Designing a minibinder against ribosomal protein uS15

The target is small ribosomal subunit protein uS15 from Methanobrevibacter smithii. All structures and binding outcomes here are computed by a model, and none has been measured in an experiment.

Target sequence: MARPEWVTYSDEEIEEMILKFNKEGKSTSEIGIILRDQYGIPSVKEVTGERITQILKRNDQAGKYPEDLMNLIKRAVNIRDHLAENPKDLHSKRGLTIIESRIRRLASYYVNEGALPEGWRYNPKEAALLVK

Starting binder: HLSPEEILTIMIDAAENAEDIVDNAEDIVEEYDPDDEDDEKEIDEILDKAMDIEIELLKKKKKARKEAIEAKAAQ

This is the structural model for those sequences.
């Protein structure tokens, strides 16, 4: 790790600055220039090991959906994958019905609370894209 | 078999957070026979109530958070 001697900010502090500037509407190029010129951080990748875009993408995914909802969706995707290979497993099929009902109720709550976009709906066919 | 009310009381007492309520309910209904019509109805009722309780705990947690913020802001 080739961390320059004059960089006194921790990786966590640099990440917080990147997130702050992004929330202010600054592009990744603008953020890089600000960190270089005003904070003396010549390369975010060399200092932190991640590019500005990777840090933003990681945090955008982490904060986009409530964690409990994402965990339920992960469980549903796993059960659907299992059922594709084991279609006669009625126990898992019942578990999938329960999980998806739970997902829909929780998603409705979060839409009403503003944590999900208005009109968001659980789509089993697209669920794997949400969890990678 | 325990009554739905007794089961809900046990689930609430055992839960440390809202996410556990439905998982605990699923464990309890494992002893039921989903092919038995009476058990099927009871299973559905227990799980439906557990999901309702999960949402109510989330609402209660949000209300408590809002009240704490307002009390702090009043100082």
């Amino acid at each position: 790790m080739a961390r320059p001697e004059w960089v006194t900010y921790s990786d966590e502090e640099i990440e917080e600055m990147i997130l702050k500037f992004n929330k202010e509407g600054k592009s990744t190029s603008e953020i890089g220039i600000i960190l270089r010129d005003q904070y003396g951080i010549p390369s975010v990748k060399e200092v932190t090991g991640e590019r500005i875009t990777q840090i933003l993408k990681r945090n955008d995914q982490a904060g986009k959906y409530p964690e409990d909802l994402m965990n339920l969706i992960k469980r549903a995707v796993n059960i659907r994958d299992h059922l594709a290979e084991n279609p006669k497993d009625l126990h898992s099929k019942r578990g999938l019905t329960i999980i998806e009902s739970r997902i829909r109720r929780l998603a409705s709550y979060y839409v009403n609370e503003g944590a999900l976009p208005e009109g968001w709906r659980y789509n089993p066919k697209e669920a794997a894209l949400l969890v990678k | 078999h325990l009554s739905p009310e007794e089961i809900l009381t046990i689930m609430i007492d055992a839960a440390e957070n809202a996410e556990d309520i439905v998982d605990n309910a699923e464990d309890i209904v494992e002893e039921y026979d989903p092919d038995d019509e009476d058990d099927e109805k009871e299973i559905d009722e227990i799980l439906d109530k557990a999901m309702d309780i999960e949402i109510e705990l989330l609402k209660k947690k949000k209300k408590a958070r809002k009240e704490a913020i307002e009390a702090k802001a009043a100082q």

The 75-residue binder lays two helices against a helical, arginine-rich face of the target. From its first helix, D23 forms salt bridges with target R75 and R102. From its second, D48 and D52 pair with target R105, while I55, L58 and K59 rest against target Y109. Every change is made to the binder, and each step builds on the best design so far and is compared with it.

Step 1. What does E26Q+V29G+D44N+E67A do? Binder E26, in the first helix, pairs with target R75 and touches target I98. The other three residues have no stable partner.

Prediction: Affinity is expected to fall slightly, so the changes are dropped. Losing a salt bridge may contribute, but the modelled pose is too uncertain to tell.

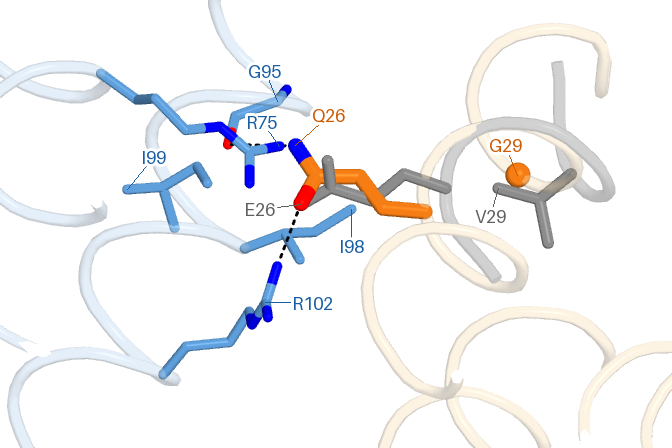
E26Q and V29G near target R75, I98 and R102, with the old binder overlaid on the new pose, old side chains gray, new ones orange and target residues blue. The close-ups each come from a single predicted structure, whose polar contacts are dashed; the text follows the consensus of the predictions, so the two can differ.

Step 2. How does E26Q+E30V+D33P+A64L fare? Besides neutralizing E26, it replaces binder E30, which grazes target H91, and loop residue D33 and second-helix A64, which lack lasting contacts.

Prediction: This set is expected to reduce affinity and is discarded. No reliable pose emerges, and no single change can be blamed.

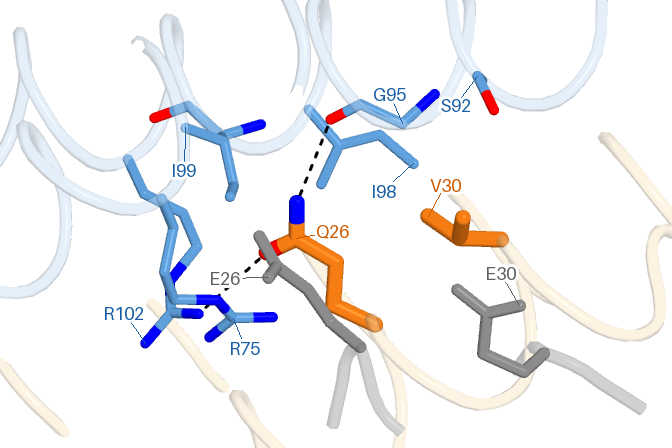
E26Q and E30V near target R75, G95, I98 and R102, with the old binder overlaid.

Step 3. What follows from E30L+D48R+M51I+E54Q? Binder E30 brushes target H91. In the second helix, D48 pairs with target R105, E54 pairs with target R102, and M51 lies against both arginines and target S101.

Prediction: A large loss of affinity is expected, and the starting design stays. The new contacts are uncertain, but removing two salt bridges and putting a positive charge beside target R105 plausibly spoils the charge match.

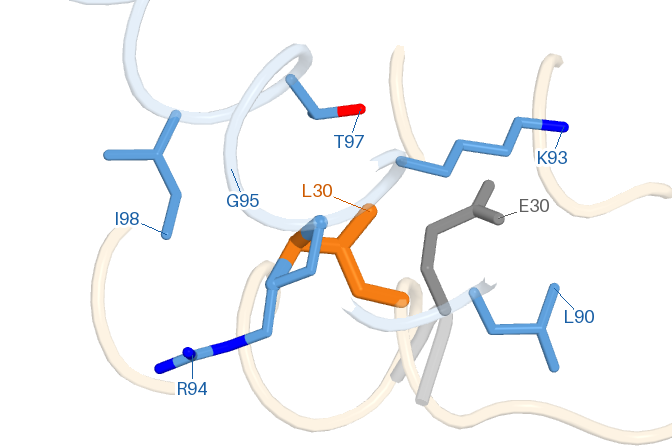
E30L near target L90, R94 and I98, with the old binder overlaid.

Step 4. What about D13E+E31D+D35E? Binder D13 and E31 sit in the first helix and D35 in the loop, all without steady target partners.

Prediction: These swaps probably reduce predicted affinity and are not kept. Each preserves charge and alters length by one carbon. The pose is unreliable, and the contacts offer no explanation.

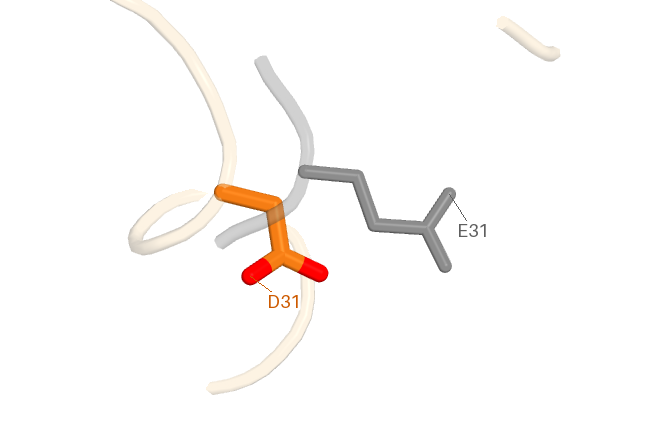
E31D, with no target residue near enough to draw.

Step 5. What is the effect of E19D+V22Y+D52F+E54H? Binder E19 lies near the like-charged target D68 and has a backbone hydrogen bond with target R102. V22 touches that arginine, E54 pairs with it, and D52 pairs with target R105.

Prediction: Reduced affinity is expected, and the set is rejected. No dependable pose is found, though trading two arginine-paired acids for rings may cost attraction.

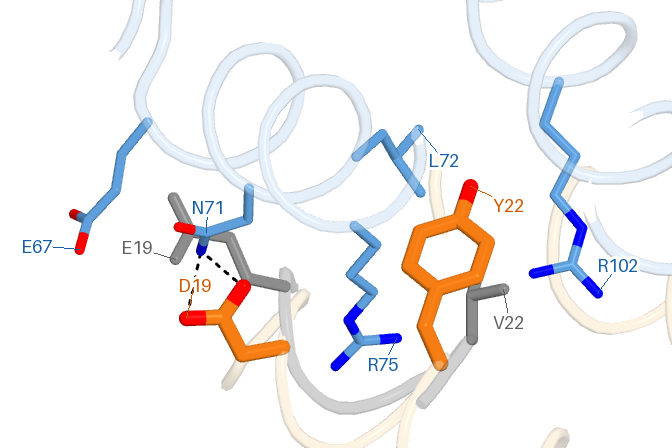
E19D and V22Y near target N71, R75 and R102, with the old binder overlaid.

Step 6. What happens with E26L+E30L+K62S? Binder E26 meets target R75 and I98, and E30 skims target H91. Far along the second helix, K62 forms a salt bridge with target E113.

Prediction: The trio is expected to reduce affinity and is left behind. Neither leucine nor serine can preserve a salt bridge, which may matter, but the binder's placement is unresolved.

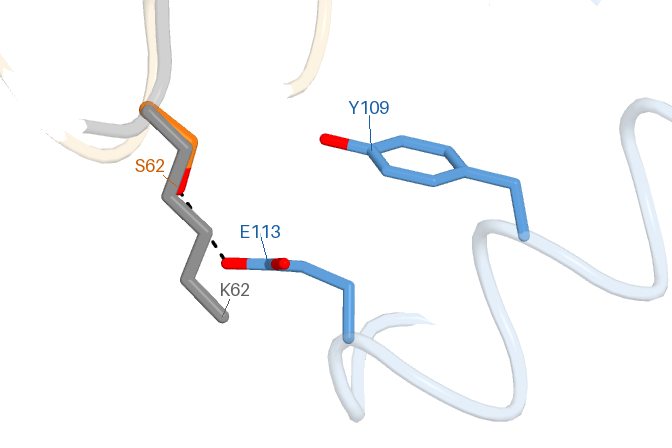
K62S near target Y109 and E113, with the old binder overlaid.

Step 7. What does D33P do alone? This binder loop aspartate has no consistent target contact.

Prediction: It is expected to reduce affinity, so the starting design stands. Proline restricts the backbone and might alter the loop unfavorably in this sequence, though there is no trustworthy pose to check.

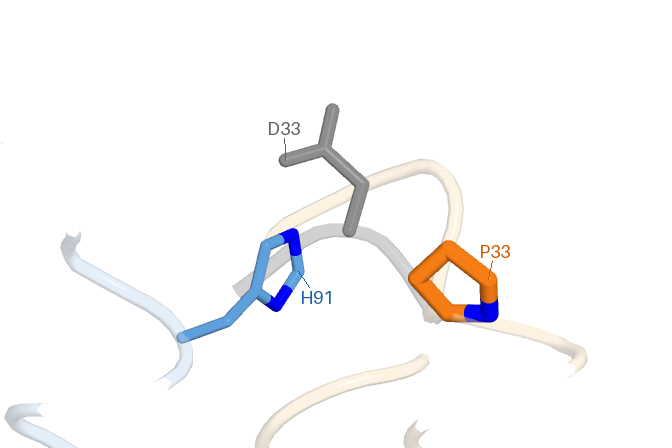
D33P near target H91, with the old binder overlaid.

Step 8. How does A15I+E26Q+E30V+A68L compare? Binder A15 and A68, one in each helix, lack steady contacts. E26 meets target R75 and I98, and E30 grazes target H91.

Prediction: The combination is expected to enhance affinity and becomes the best design so far. Binder Q26 rests on target R102 and V30 on target I98, while D27 gains salt bridges with target R75 and R102. Binder I15 has no stable partner, and L68 just reaches target E13. Valine against isoleucine is a plausible hydrophobic gain. However, E26Q+E30V also appears in step 2, so the accompanying changes evidently matter.

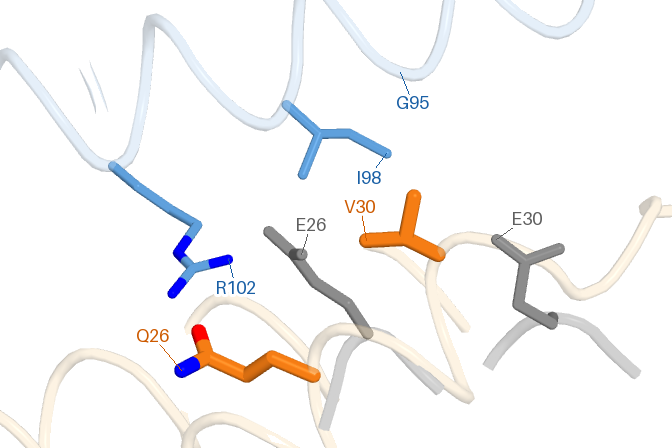
E26Q and E30V near target G95, I98 and R102, with the old binder overlaid.

Step 9. What comes of D33P+E40K+E54Y? Binder D33 is in the loop. In the second helix, E40 lightly touches target R94 and E54 pairs with target R102.

Prediction: Enhanced affinity is expected, and all three are carried forward. Binder Y54 packs against target D68 and hydrogen bonds to it, and Q26 reaches target I98 and the backbone of target G95. These gains may outweigh the loss of the E54 and D27 salt bridges and the placement of K40 near the positive target R94. Binder P33 grazes target H91. Given step 7, it may be either helpful here or merely tolerated.

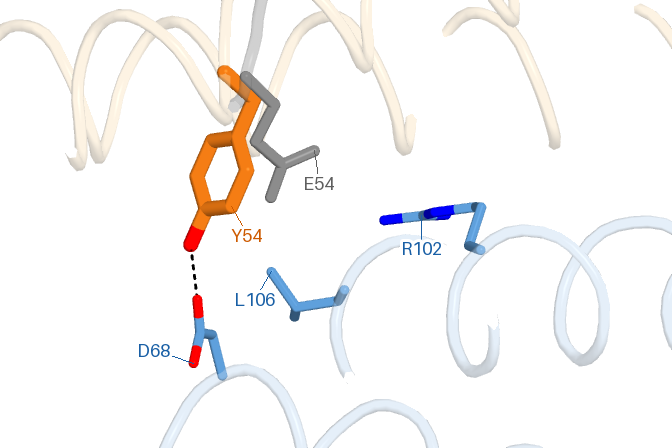
E54Y with target D68, R102 and L106.

Step 10. What does D23Y+M51Y+Y54K+K62V do? Binder D23 bridges target R75 and R102, M51 lies against target R102 and R105, Y54 bonds to target D68, and K62 pairs with target E113.

Prediction: Affinity is expected to drop sharply, and none is kept. The pose is uncertain. Three salt bridges are removed and two bulky rings may crowd the arginines, either of which could contribute.

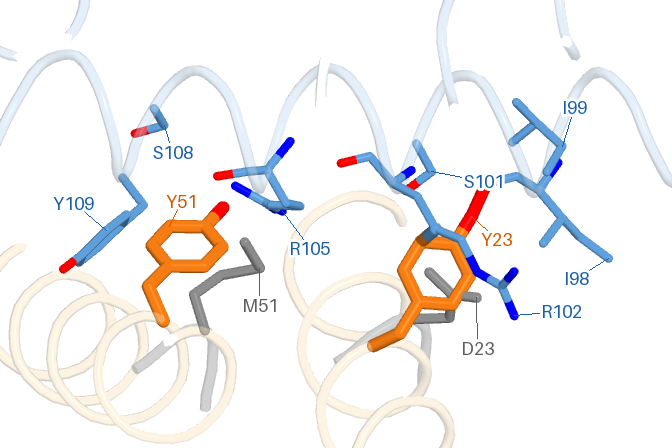
M51Y and D23Y near target I98, R102, R105 and Y109, with the old binder overlaid.

Step 11. How about Q26V+D44Q+D48Y+D52W? Binder Q26 touches target I98 and I99 and hydrogen bonds to target G95 and R102. D44 pairs with target R94, and D48 and D52 with target R105.

Prediction: This is expected to reduce affinity greatly and is set aside. No clear pose results. Aromatic rings can stack on arginine, but here they probably cannot replace the two acids holding target R105.

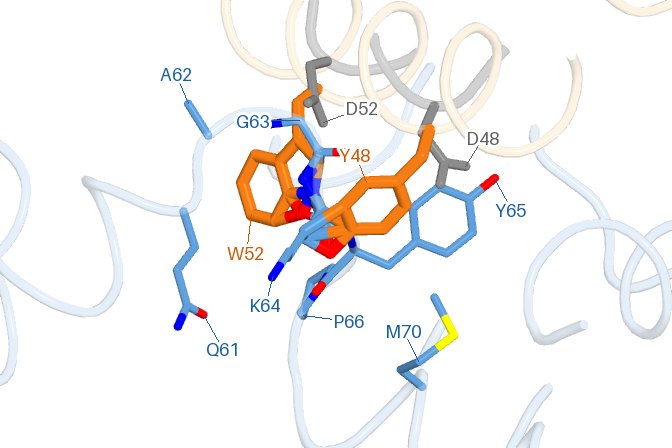
D52W and D48Y near target K64, Y65 and P66, with the old binder overlaid.

Step 12. What does D44N do by itself? Binder D44, in the second helix, forms a salt bridge with target R94.

Prediction: It is expected to enhance affinity and is kept. N44 has no steady target contact, but binder V30 gains a backbone hydrogen bond with target R94, E31 bonds to target H91, and K40 no longer sits close to target R94. Removing the charge may free that arginine to settle against the first helix. The same change belongs to the discarded set in step 1, so a group's outcome need not apply to each member.

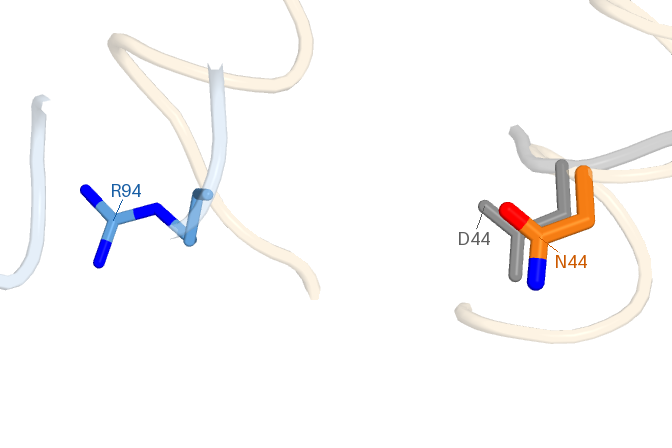
D44N with target R94.

Step 13. And D27N? Binder D27, in the first helix, now has no stable target partner.

Prediction: Affinity is expected to stay about the same, and D27 is retained. N27 also finds no partner, suggesting that this charge matters little here. Binder D48 loses its backbone hydrogen bond with target R105 at no evident cost.

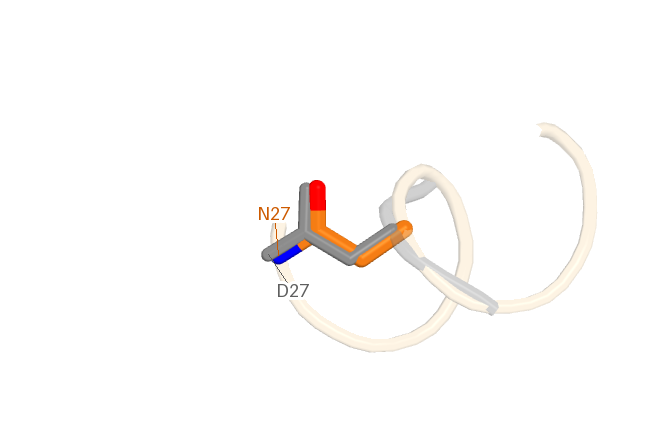
D27N, with no target residue within drawing range.

Step 14. What results from E16K+A18L+V29G+I46L? Binder V29, in the first helix, rests against target I98. The other three lack lasting target contacts.

Prediction: The set is expected to reduce affinity and is not adopted. The pose shifts: binder K16, D13 and D27 pair with target E67, R51 and R75 respectively, and G29 makes a backbone hydrogen bond with target R94. Both hydrogen bonds gained in step 12 disappear. Glycine removes a hydrophobic side chain and tends to loosen helices, which may outweigh the new salt bridges.

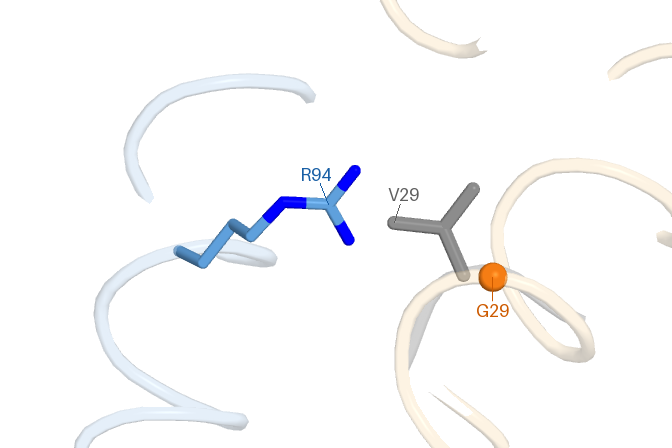
V29G near target R94, with the old binder overlaid.

The best design overall comes from step 12 and carries A15I+E26Q+E30V+D33P+E40K+D44N+E54Y+A68L. Together these changes are expected to enhance affinity greatly over the start, with moderate confidence in the modelled interface.

Final binder: HLSPEEILTIMIDAIENAEDIVDNAQDIVVEYPPDDEDDKKEINEILDKAMDIYIELLKKKKKARKELIEAKAAQ

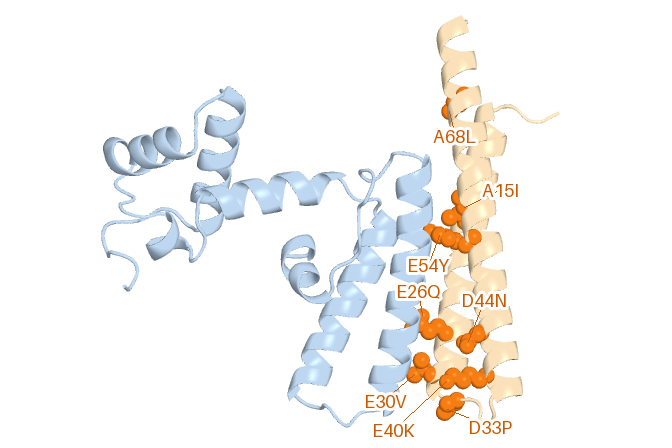
The final complex, with the target pale blue, the binder pale orange and side chains that differ from the start as orange spheres.

The predictions favor acids facing the target's central arginines: binder D23 for target R75 and R102, and binder D48 and D52 for target R105. Binder V22 and M51 supply nonpolar packing among those arginines. Farther along, binder I55, L58 and K59 cover target Y109, and a positive K62 meets target E113. None of these positions is tested alone.

The favored design also has a neutral, polar Q26 between target I98, I99 and R102, small hydrophobic residues at binder 29 and 30, an E31 that bonds to target H91, and a tyrosine at binder 54 for target D68. At binder 44, the predictions prefer asparagine to aspartate even though a salt bridge is lost. They disfavor combinations that replace the central acids with aromatic or positive residues, and those that put glycine at binder 29.